The surface this binder covers is a mixed one. Strand residues W40, T54, V66, A92 and I98 give it greasy, partly aromatic ground. Around them sit basic residues (K39, K59, K61, R64, R96) and a few acids (D51, E62, D95). The target is a DUF1801 domain-containing protein from Flavobacterium, and the binder is a 77-residue helical minibinder.

Target sequence: MDTETASFFEKLSHPLQAGILHLRDGIKNSFPSLRENIKWNAPNYQYKDIDFLTFNLAKPKEIRLVLHRGAKVKEALTDNLIDDQSGLLQWAAKDRAILTFSSMDEITAQEQNLKAIIQKWMDRL

Starting binder: QELLEILEEEEAEEELAFFATIFSFMAKEEPEISGEIKKLAKAVIKEMKKASPSEREELANRAFKLLQEYFYKAENQ

Folding the sequences together gives this model.
Amino acid sequence: MDTETASFFEKLSHPLQAGILHLRDGIKNSFPSLRENIKWNAPNYQYKDIDFLTFNLAKPKEIRLVLHRGAKVKEALTDNLIDDQSGLLQWAAKDRAILTFSSMDEITAQEQNLKAIIQKWMDRL
Amino acid sequence: QELLEILEEEEAEEELAFFATIFSFMAKEEPEISGEIKKLAKAVIKEMKKASPSEREELANRAFKLLQEYFYKAENQ
Repeated sequence: MDTETASFFEKLSHPLQAGILHLRDGIKNSFPSLRENIKWNAPNYQYKDIDFLTFNLAKPKEIRLVLHRGAKVKEALTDNLIDDQSGLLQWAAKDRAILTFSSMDEITAQEQNLKAIIQKWMDRL
Repeated sequence: QELLEILEEEEAEEELAFFATIFSFMAKEEPEISGEIKKLAKAVIKEMKKASPSEREELANRAFKLLQEYFYKAENQ
């Protein structure tokens, strides 16, 4: 873990920081091969050197996770990158979506759905 | 509209695409301030297109910090 990442979590001050730490632990435990750094003022995760999963913590009453493909890949997409039966994803583009959590209860209720979504996204990178 | 065009671009820069993703949701979700969000986004996008990769990341960081400060102040009022 690099110094910038360690410093970020040591200084983390967010009303939902327990939820942020829980999500982080779950991501690291379920996907130990991901590289973690700080990008865009938030924790960021890379697979195959592609930034694809990034926190957005700007709003104090929610935690957002952004699924994306870093630089746009030239593959033309006819449908959303993955099929999400859980309904958790809000889509901005076929290869960019967000999940939003407002409480620890929401996080724990949806944790297995989140893991399945992340795995499916990684399989498409 | 400009944010949506960036999201549809085949070869958008990483910082620009990520920025457009976040701000498009913020503008949609905050109708009372969507004009201000879109104005900030337009200004940041204009500067990002002229900037080096490291400058683009810093511009995005500053824009997200301003947005964070806005929402934290709104919660205290």

Everything here is computed, not measured: the structures are models, and each effect is read from a structure prediction model's interface score.

In the starting model, helix 2 of the binder does much of the work. F18 sits on W40, T54, V66 and H68, I22 on N56, and F25 on Q90, W91, A92 and I98. E14 pairs with K39 and E29 with K59 and R64. Helix 4 adds N61 and F64 at W40, F71 at K59, Y72 at P15 and P60, and E75 at K61. Each round below tests one or two swaps on the best design so far, the parent.

The first round was E to K at position 11, a loop residue at the edge of the interface, only marginally near the target's K72 and K74. Here's what the swap was predicted to do to this binder: it kept affinity about unchanged. K11 made no lasting contact with the target either, so reversing the charge out there probably had little to act on. The parent stayed as it was.

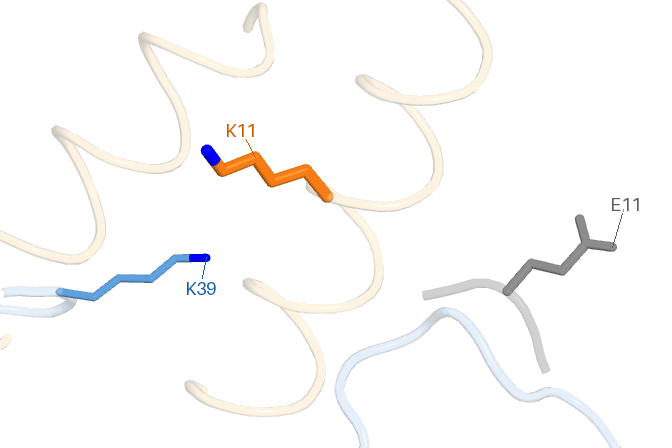
Close-up of E to K at position 11, with the old side chain in gray, the new one in orange and the target's K39 in blue; the old binder is laid onto the new pose. Dashes in these pictures mark polar contacts in a single prediction; the description keeps to bonds found in a majority of the models.

Next came F to R at position 18 together with E to L at position 57. F18 lay against W40, T54, V66 and H68; E57, on helix 4, rested on K39. Relative to the parent, the pair made the binder a poorer predicted binder of the target, so it was dropped. R18 formed a salt bridge with D51 but sat close to K39, a like charge, and lost T54 and V66. L57 still touched K39. A charged side chain probably suits that greasy spot less well than a phenyl ring, though the two swaps can't be separated here.

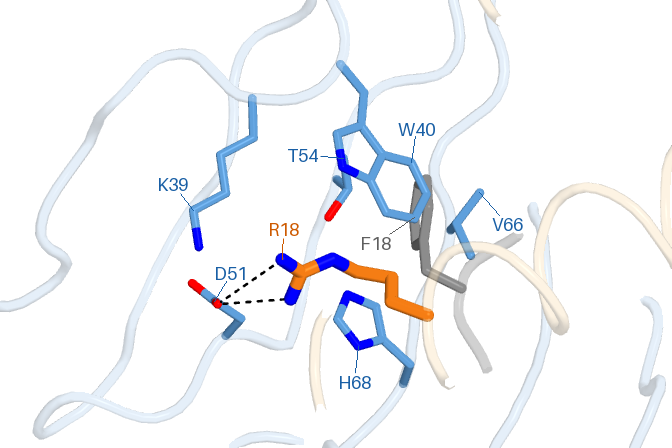
Close-up of F to R at position 18, with target residues K39, W40, D51, T54, V66 and H68.

The third round was F to Q at position 71 on helix 4, where the phenyl ring lay along K59. According to the prediction, the swap made the binder worse at holding the target, and the parent was kept. Q71 touched both A58 and K59, so contact wasn't lost at the site itself, but N61 no longer packed against N41. The likely cost is hydrophobic surface, which a polar amide replaces poorly.

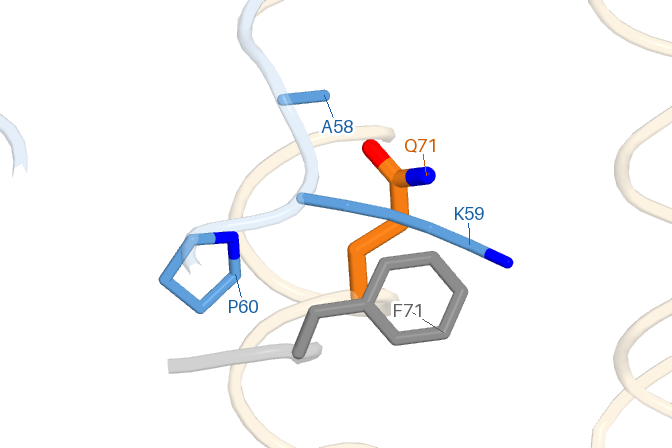
Close-up of F to Q at position 71, with target residues A58, K59 and P60.

Round four paired L to A at position 7 with M to H at position 26. L7, on helix 1, had packed on A92, and M26, on helix 2, on K59. Here's what the pair was predicted to do to this binder: it left affinity about the same, so the parent didn't change. A7 kept only a hydrogen bond from its backbone to R96, while H26 stayed on K59 and gained a hydrogen bond to N56. A loss at one site may have offset a gain at the other, but the round can't show that.

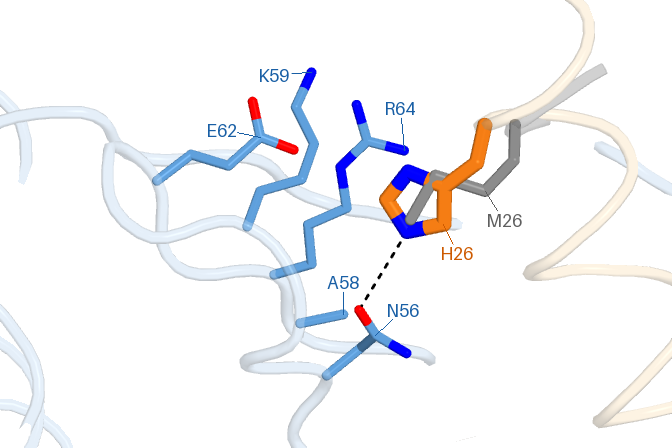
Close-up of M to H at position 26, with target residues N56, A58, K59, E62 and R64.

Then T to A at position 21, a helix 2 residue resting on R96. Relative to the parent, this made the binder a roughly equivalent predicted binder of the target, and it wasn't carried forward. A21 still packed on R96, which suggests the threonine's hydroxyl had been adding little.

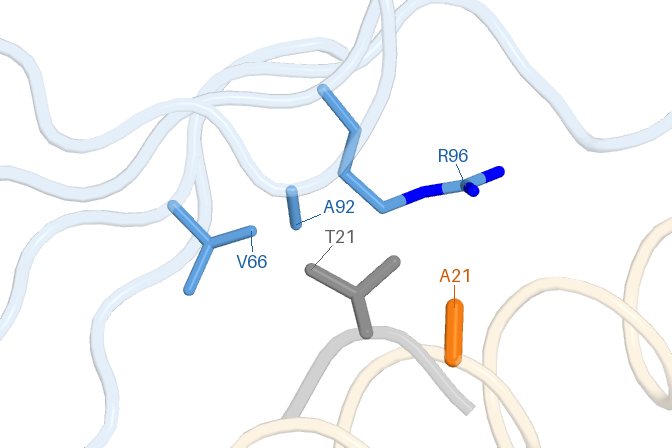
Close-up of T to A at position 21, with target residues V66, A92 and R96.

Round six was E to D at position 15, which keeps the acid but shortens the side chain by one carbon. E15 had packed on W40. According to the prediction, the swap made the binder far better at holding the target, and it became the new parent. D15 made a hydrogen bond to W40 in place of the packing. That may be part of the gain, but one changed contact doesn't explain its size.

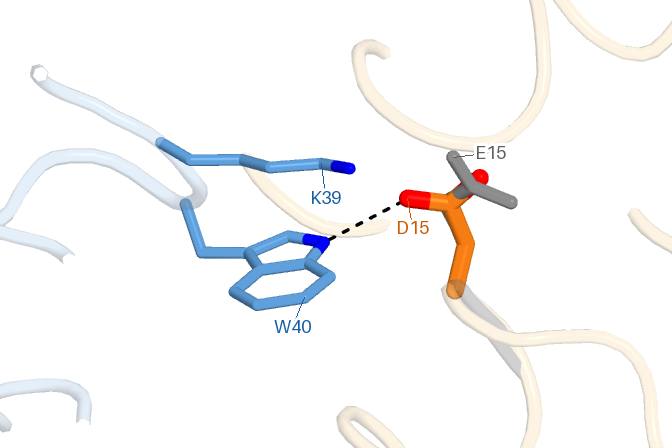
Close-up of E to D at position 15, with target residues K39 and W40.

On that parent, E to T at position 10 was tried. E10 sits on helix 1 and came only marginally near V73. Here's what the swap was predicted to do to this binder: it lowered affinity, so D15 alone stayed in. T10 had no lasting contact with the target, and the only other change was E29 coming close to E62, a like charge. The contacts don't really explain the drop.

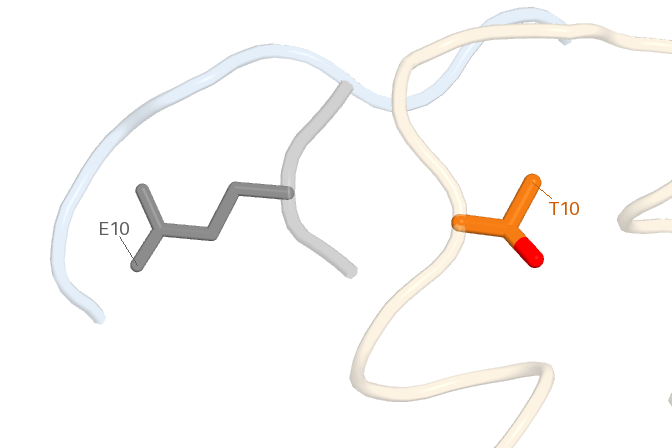
Close-up of E to T at position 10, with the old binder laid onto the new pose and no target residue close enough to be drawn.

Round eight combined F to W at position 18 with E to T at position 29. F18 still covered W40, T54, V66 and H68, and E29 held salt bridges to K59 and R64. Relative to the parent, the pair made the binder a far poorer predicted binder of the target, and it was rejected. W18 spread over K39, W40, N44, D51, T54 and H68 but lost V66. T29 kept only a hydrogen bond to R64, and the whole pose shifted. The larger ring and the missing charge are both plausible causes, and this round doesn't separate them.

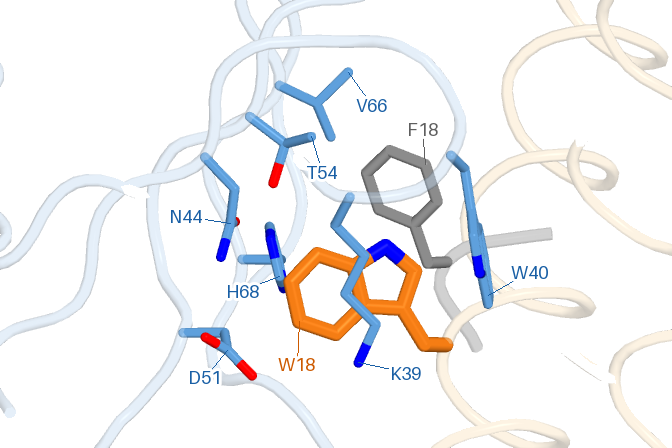
Close-up of F to W at position 18, with target residues K39, W40, N44, D51, T54, V66 and H68.

F to H at position 64 followed, on helix 4, where the phenyl ring packed on W40. According to the prediction, it made the binder worse at holding the target, so F64 stayed. H64 still packed on W40, but the neighbouring N61 lost its packing on W40 and N41. A more polar ring is probably a weaker partner for a tryptophan here.

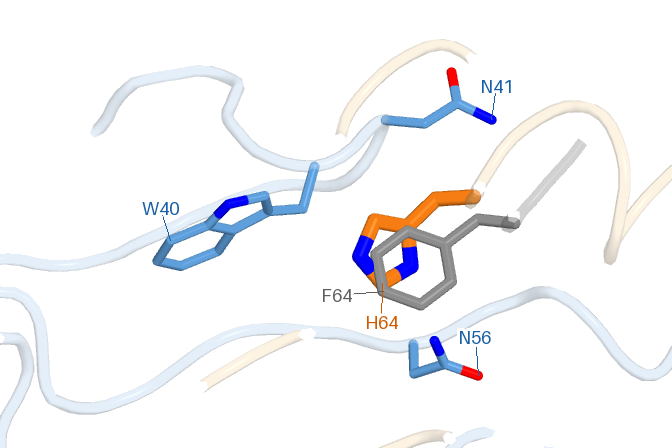
Close-up of F to H at position 64, with target residues W40, N41 and N56.

Round ten made two swaps on helix 2: E to D at position 14 and A to L at position 17. E14 paired with K39 and packed on W40, D51, G70 and A71, while A17 was only marginally near R96. Here's what the pair was predicted to do to this binder: it raised affinity, and the design became the new parent. D14 now formed a salt bridge with R96 and a hydrogen bond to H68, and L17 packed on R96. Both contacts fit R96, which offers a positive charge and a long aliphatic stem, but the credit belongs to the pair.

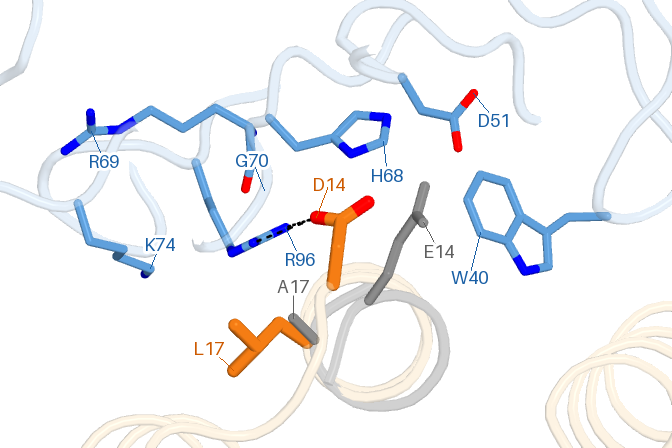
Close-up of E to D at position 14 and A to L at position 17, with target residues W40, D51, H68, R69, G70, K74 and R96.

The same two positions were changed again, D to T at 14 and L to I at 17, starting from the D14 and L17 contacts just described. Relative to the parent, this made the binder a far poorer predicted binder of the target, and it was discarded. T14 packed on W40 and G70 and its side chain bonded to the backbone of A71, but the salt bridge with R96 was gone. I17 touched A71 and R96. Losing the acid is a likely contributor, though the swaps came together.

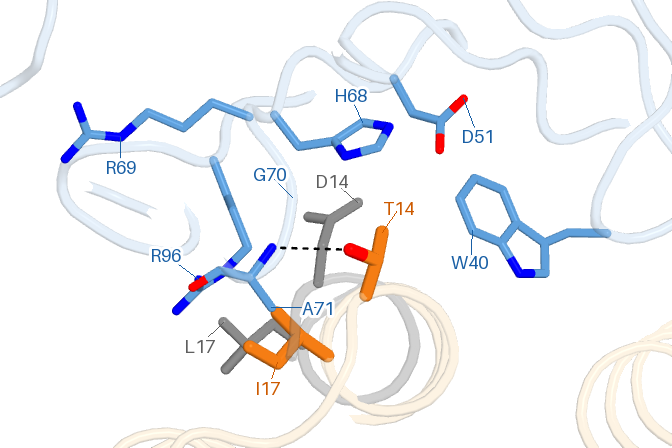
Close-up of D to T at position 14 and L to I at position 17, with target residues W40, D51, H68, R69, G70, A71 and R96.

E to R at position 29 reversed a charge that had bridged K59 and R64 while lying near E62. According to the prediction, it made the binder far worse at holding the target, and E29 was kept. R29 found a salt bridge with E62 and a hydrogen bond to Q90, but now crowded R64 with a like charge. D14 also lost its salt bridge with R96. An acid probably suits this basic pocket much better.

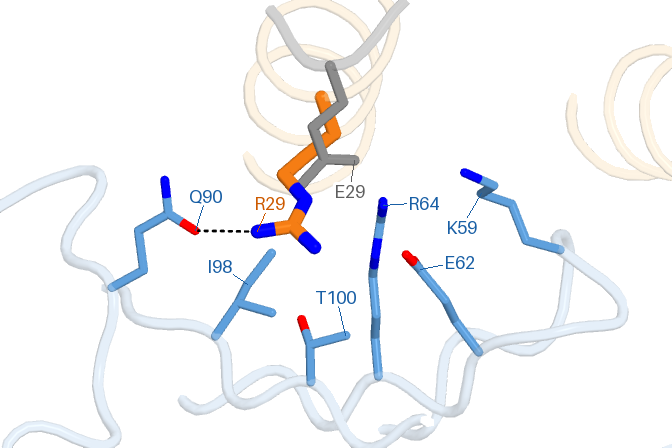
Close-up of E to R at position 29, with target residues K59, E62, R64, Q90, I98 and T100.

L to V at position 17 tested that site alone, with L17 resting on R96. Here's what it was predicted to do to this binder: it lowered affinity by a wide margin, so L17 stayed. V17 packed on A71 instead of R96. The shorter side chain probably leaves R96 less well covered.

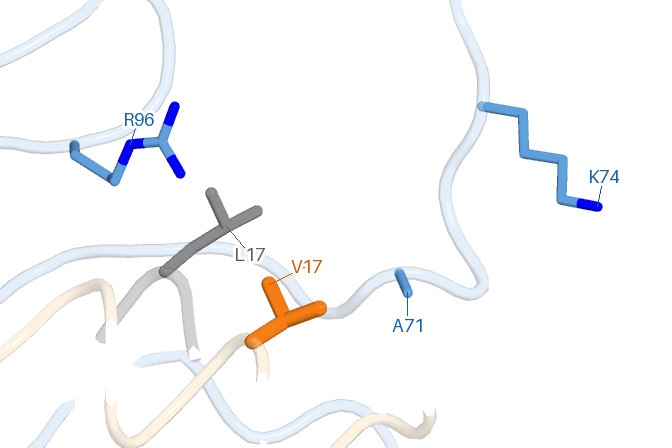
Close-up of L to V at position 17, with target residues A71, K74 and R96.

E to Q at position 8 removed a negative charge on helix 1 that sat near D95, an apparent clash of like charges. Relative to the parent, it made the binder a poorer predicted binder of the target, and E8 stayed. Q8 even made a hydrogen bond to D95, so the local contacts point the other way. D14 lost its bond to H68, but that is a thin explanation.

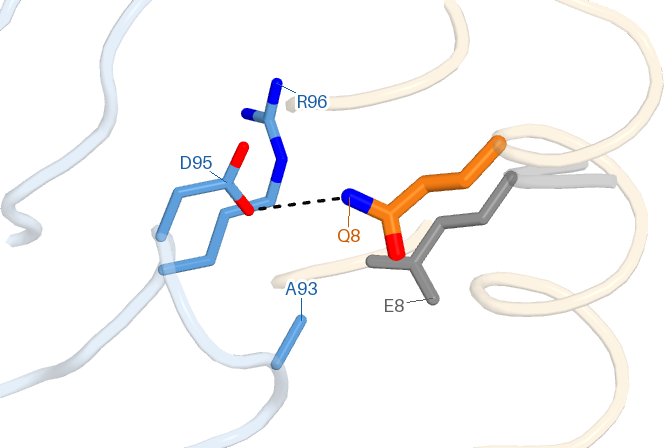
Close-up of E to Q at position 8, with target residues A93, D95 and R96.

Next, T to W at position 21 was paired with I to G at position 22. T21 was marginally near V66, A92 and R96, and I22 packed on N56. According to the prediction, the pair made the binder far worse at holding the target, so neither was kept. W21 spread over W40, V66, H68 and R96, G22 barely reached W40, and the pose shifted. A bulky ring beside a residue stripped of its side chain probably upset the fit, but the blame can't be divided.

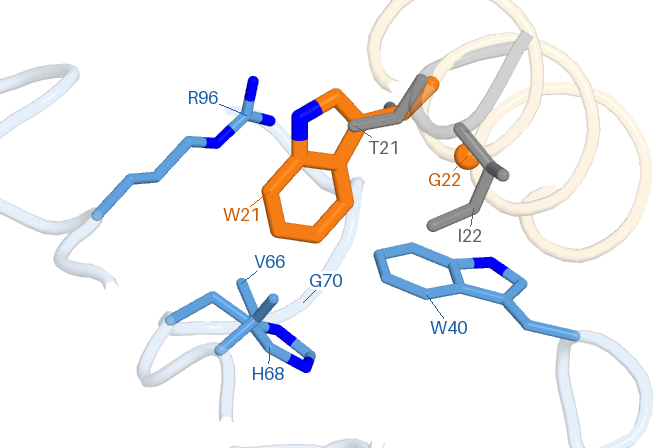
Close-up of T to W at position 21 and I to G at position 22, with target residues W40, V66, H68, G70 and R96 and the old binder laid onto the new pose.

I to L at position 22 then changed only the shape of that side chain, starting from the same packing on N56. Here's what it was predicted to do to this binder: it cut affinity heavily, and I22 was retained. L22 moved onto W40 and V66, and D14 lost its links to H68 and R96. With size and polarity nearly equal, shape is the likely issue.

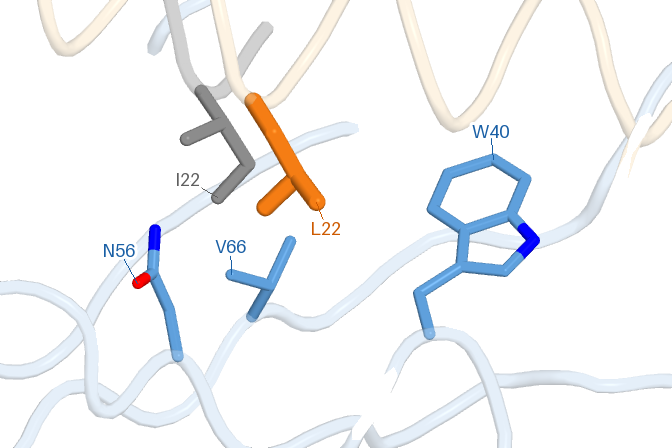
Close-up of I to L at position 22, with target residues W40, N56 and V66.

M to Y at position 26 came next; M26 was by now only marginally near N56 and A58. Relative to the parent, it made the binder a better predicted binder of the target, and it became the new parent. Y26 packed on N56, A58, K59 and R64 and made hydrogen bonds to N56 and R64. An aromatic ring with a polar hydroxyl plausibly suits this mix of polar and basic residues.

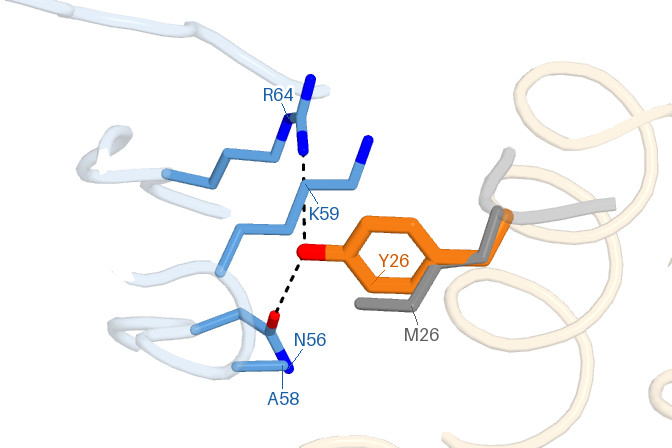
Close-up of M to Y at position 26, with target residues N56, A58, K59 and R64.

Y to I at position 72 swapped out the helix 4 tyrosine lying on P15 and P60. According to the prediction, it made the binder worse at holding the target, so Y72 stayed. I72 had no lasting contact with the target, and Y26 stopped packing on N56. The smaller, non-aromatic side chain probably can't replace the ring against those prolines.

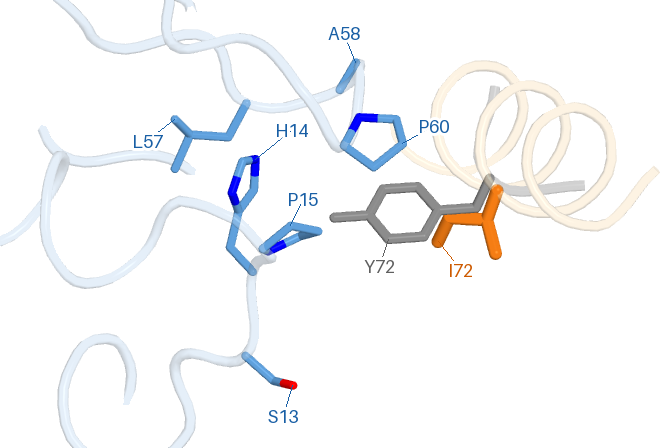
Close-up of Y to I at position 72, with target residues S13, H14, P15, L57, A58 and P60.

The last round joined S to Y at position 24 with A to V at position 60. S24 had no steady contact, and A60 came only marginally near W40. Here's what the pair was predicted to do to this binder: it lowered affinity severely, and the parent stood. Y24 packed on A92 and V60 on W40, yet L4 lost A92 and D14 lost H68. Added bulk may have disturbed neighbours that already fit, though which swap did so is unclear.

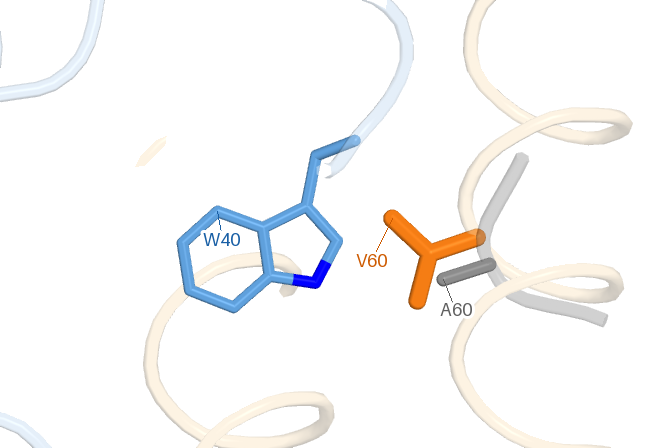
Close-up of A to V at position 60, with the target's W40.

The overall best is therefore the M26Y design, which carries D14, D15, L17 and Y26 and is predicted to be a far better binder than the start.

Final binder: QELLEILEEEEAEDDLLFFATIFSFYAKEEPEISGEIKKLAKAVIKEMKKASPSEREELANRAFKLLQEYFYKAENQ

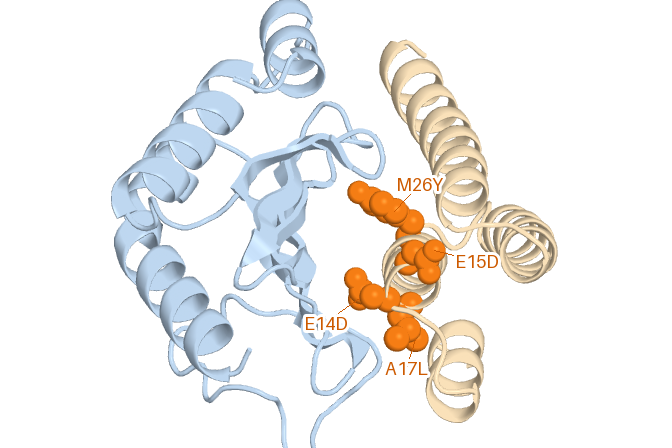
The whole final complex, with the target in pale blue, the binder in pale orange and the side chains that differ from the start as orange spheres.

So what does this target want from a binder? Around W40, the predictions favor phenylalanine at 18 and 64: histidine at 64 fared worse, and R or W at 18 fared worse in pairs. At 22 they favor isoleucine, since even leucine cost a lot. For R96, they favor leucine at 17, with valine clearly poorer, and probably aspartate at 14, though that acid was never tested alone. Near K59 and R64, keep an acid at 29 and avoid a positive charge there; tyrosine at 26 and phenylalanine at 71 serve the same area. Tyrosine at 72 covers P15 and P60.

Aspartate at 15 brought a large predicted gain, and glutamates at 8 and 10 are favored too, for reasons the contacts don't make clear. Position 11 looks tolerant, and 21 accepted alanine in the starting design. What to avoid is extra bulk in places that already fit, such as W at 21 or Y at 24 with V at 60, with the caveat that those were only seen in pairs. New contacts alone were a poor guide: several losing swaps gained some.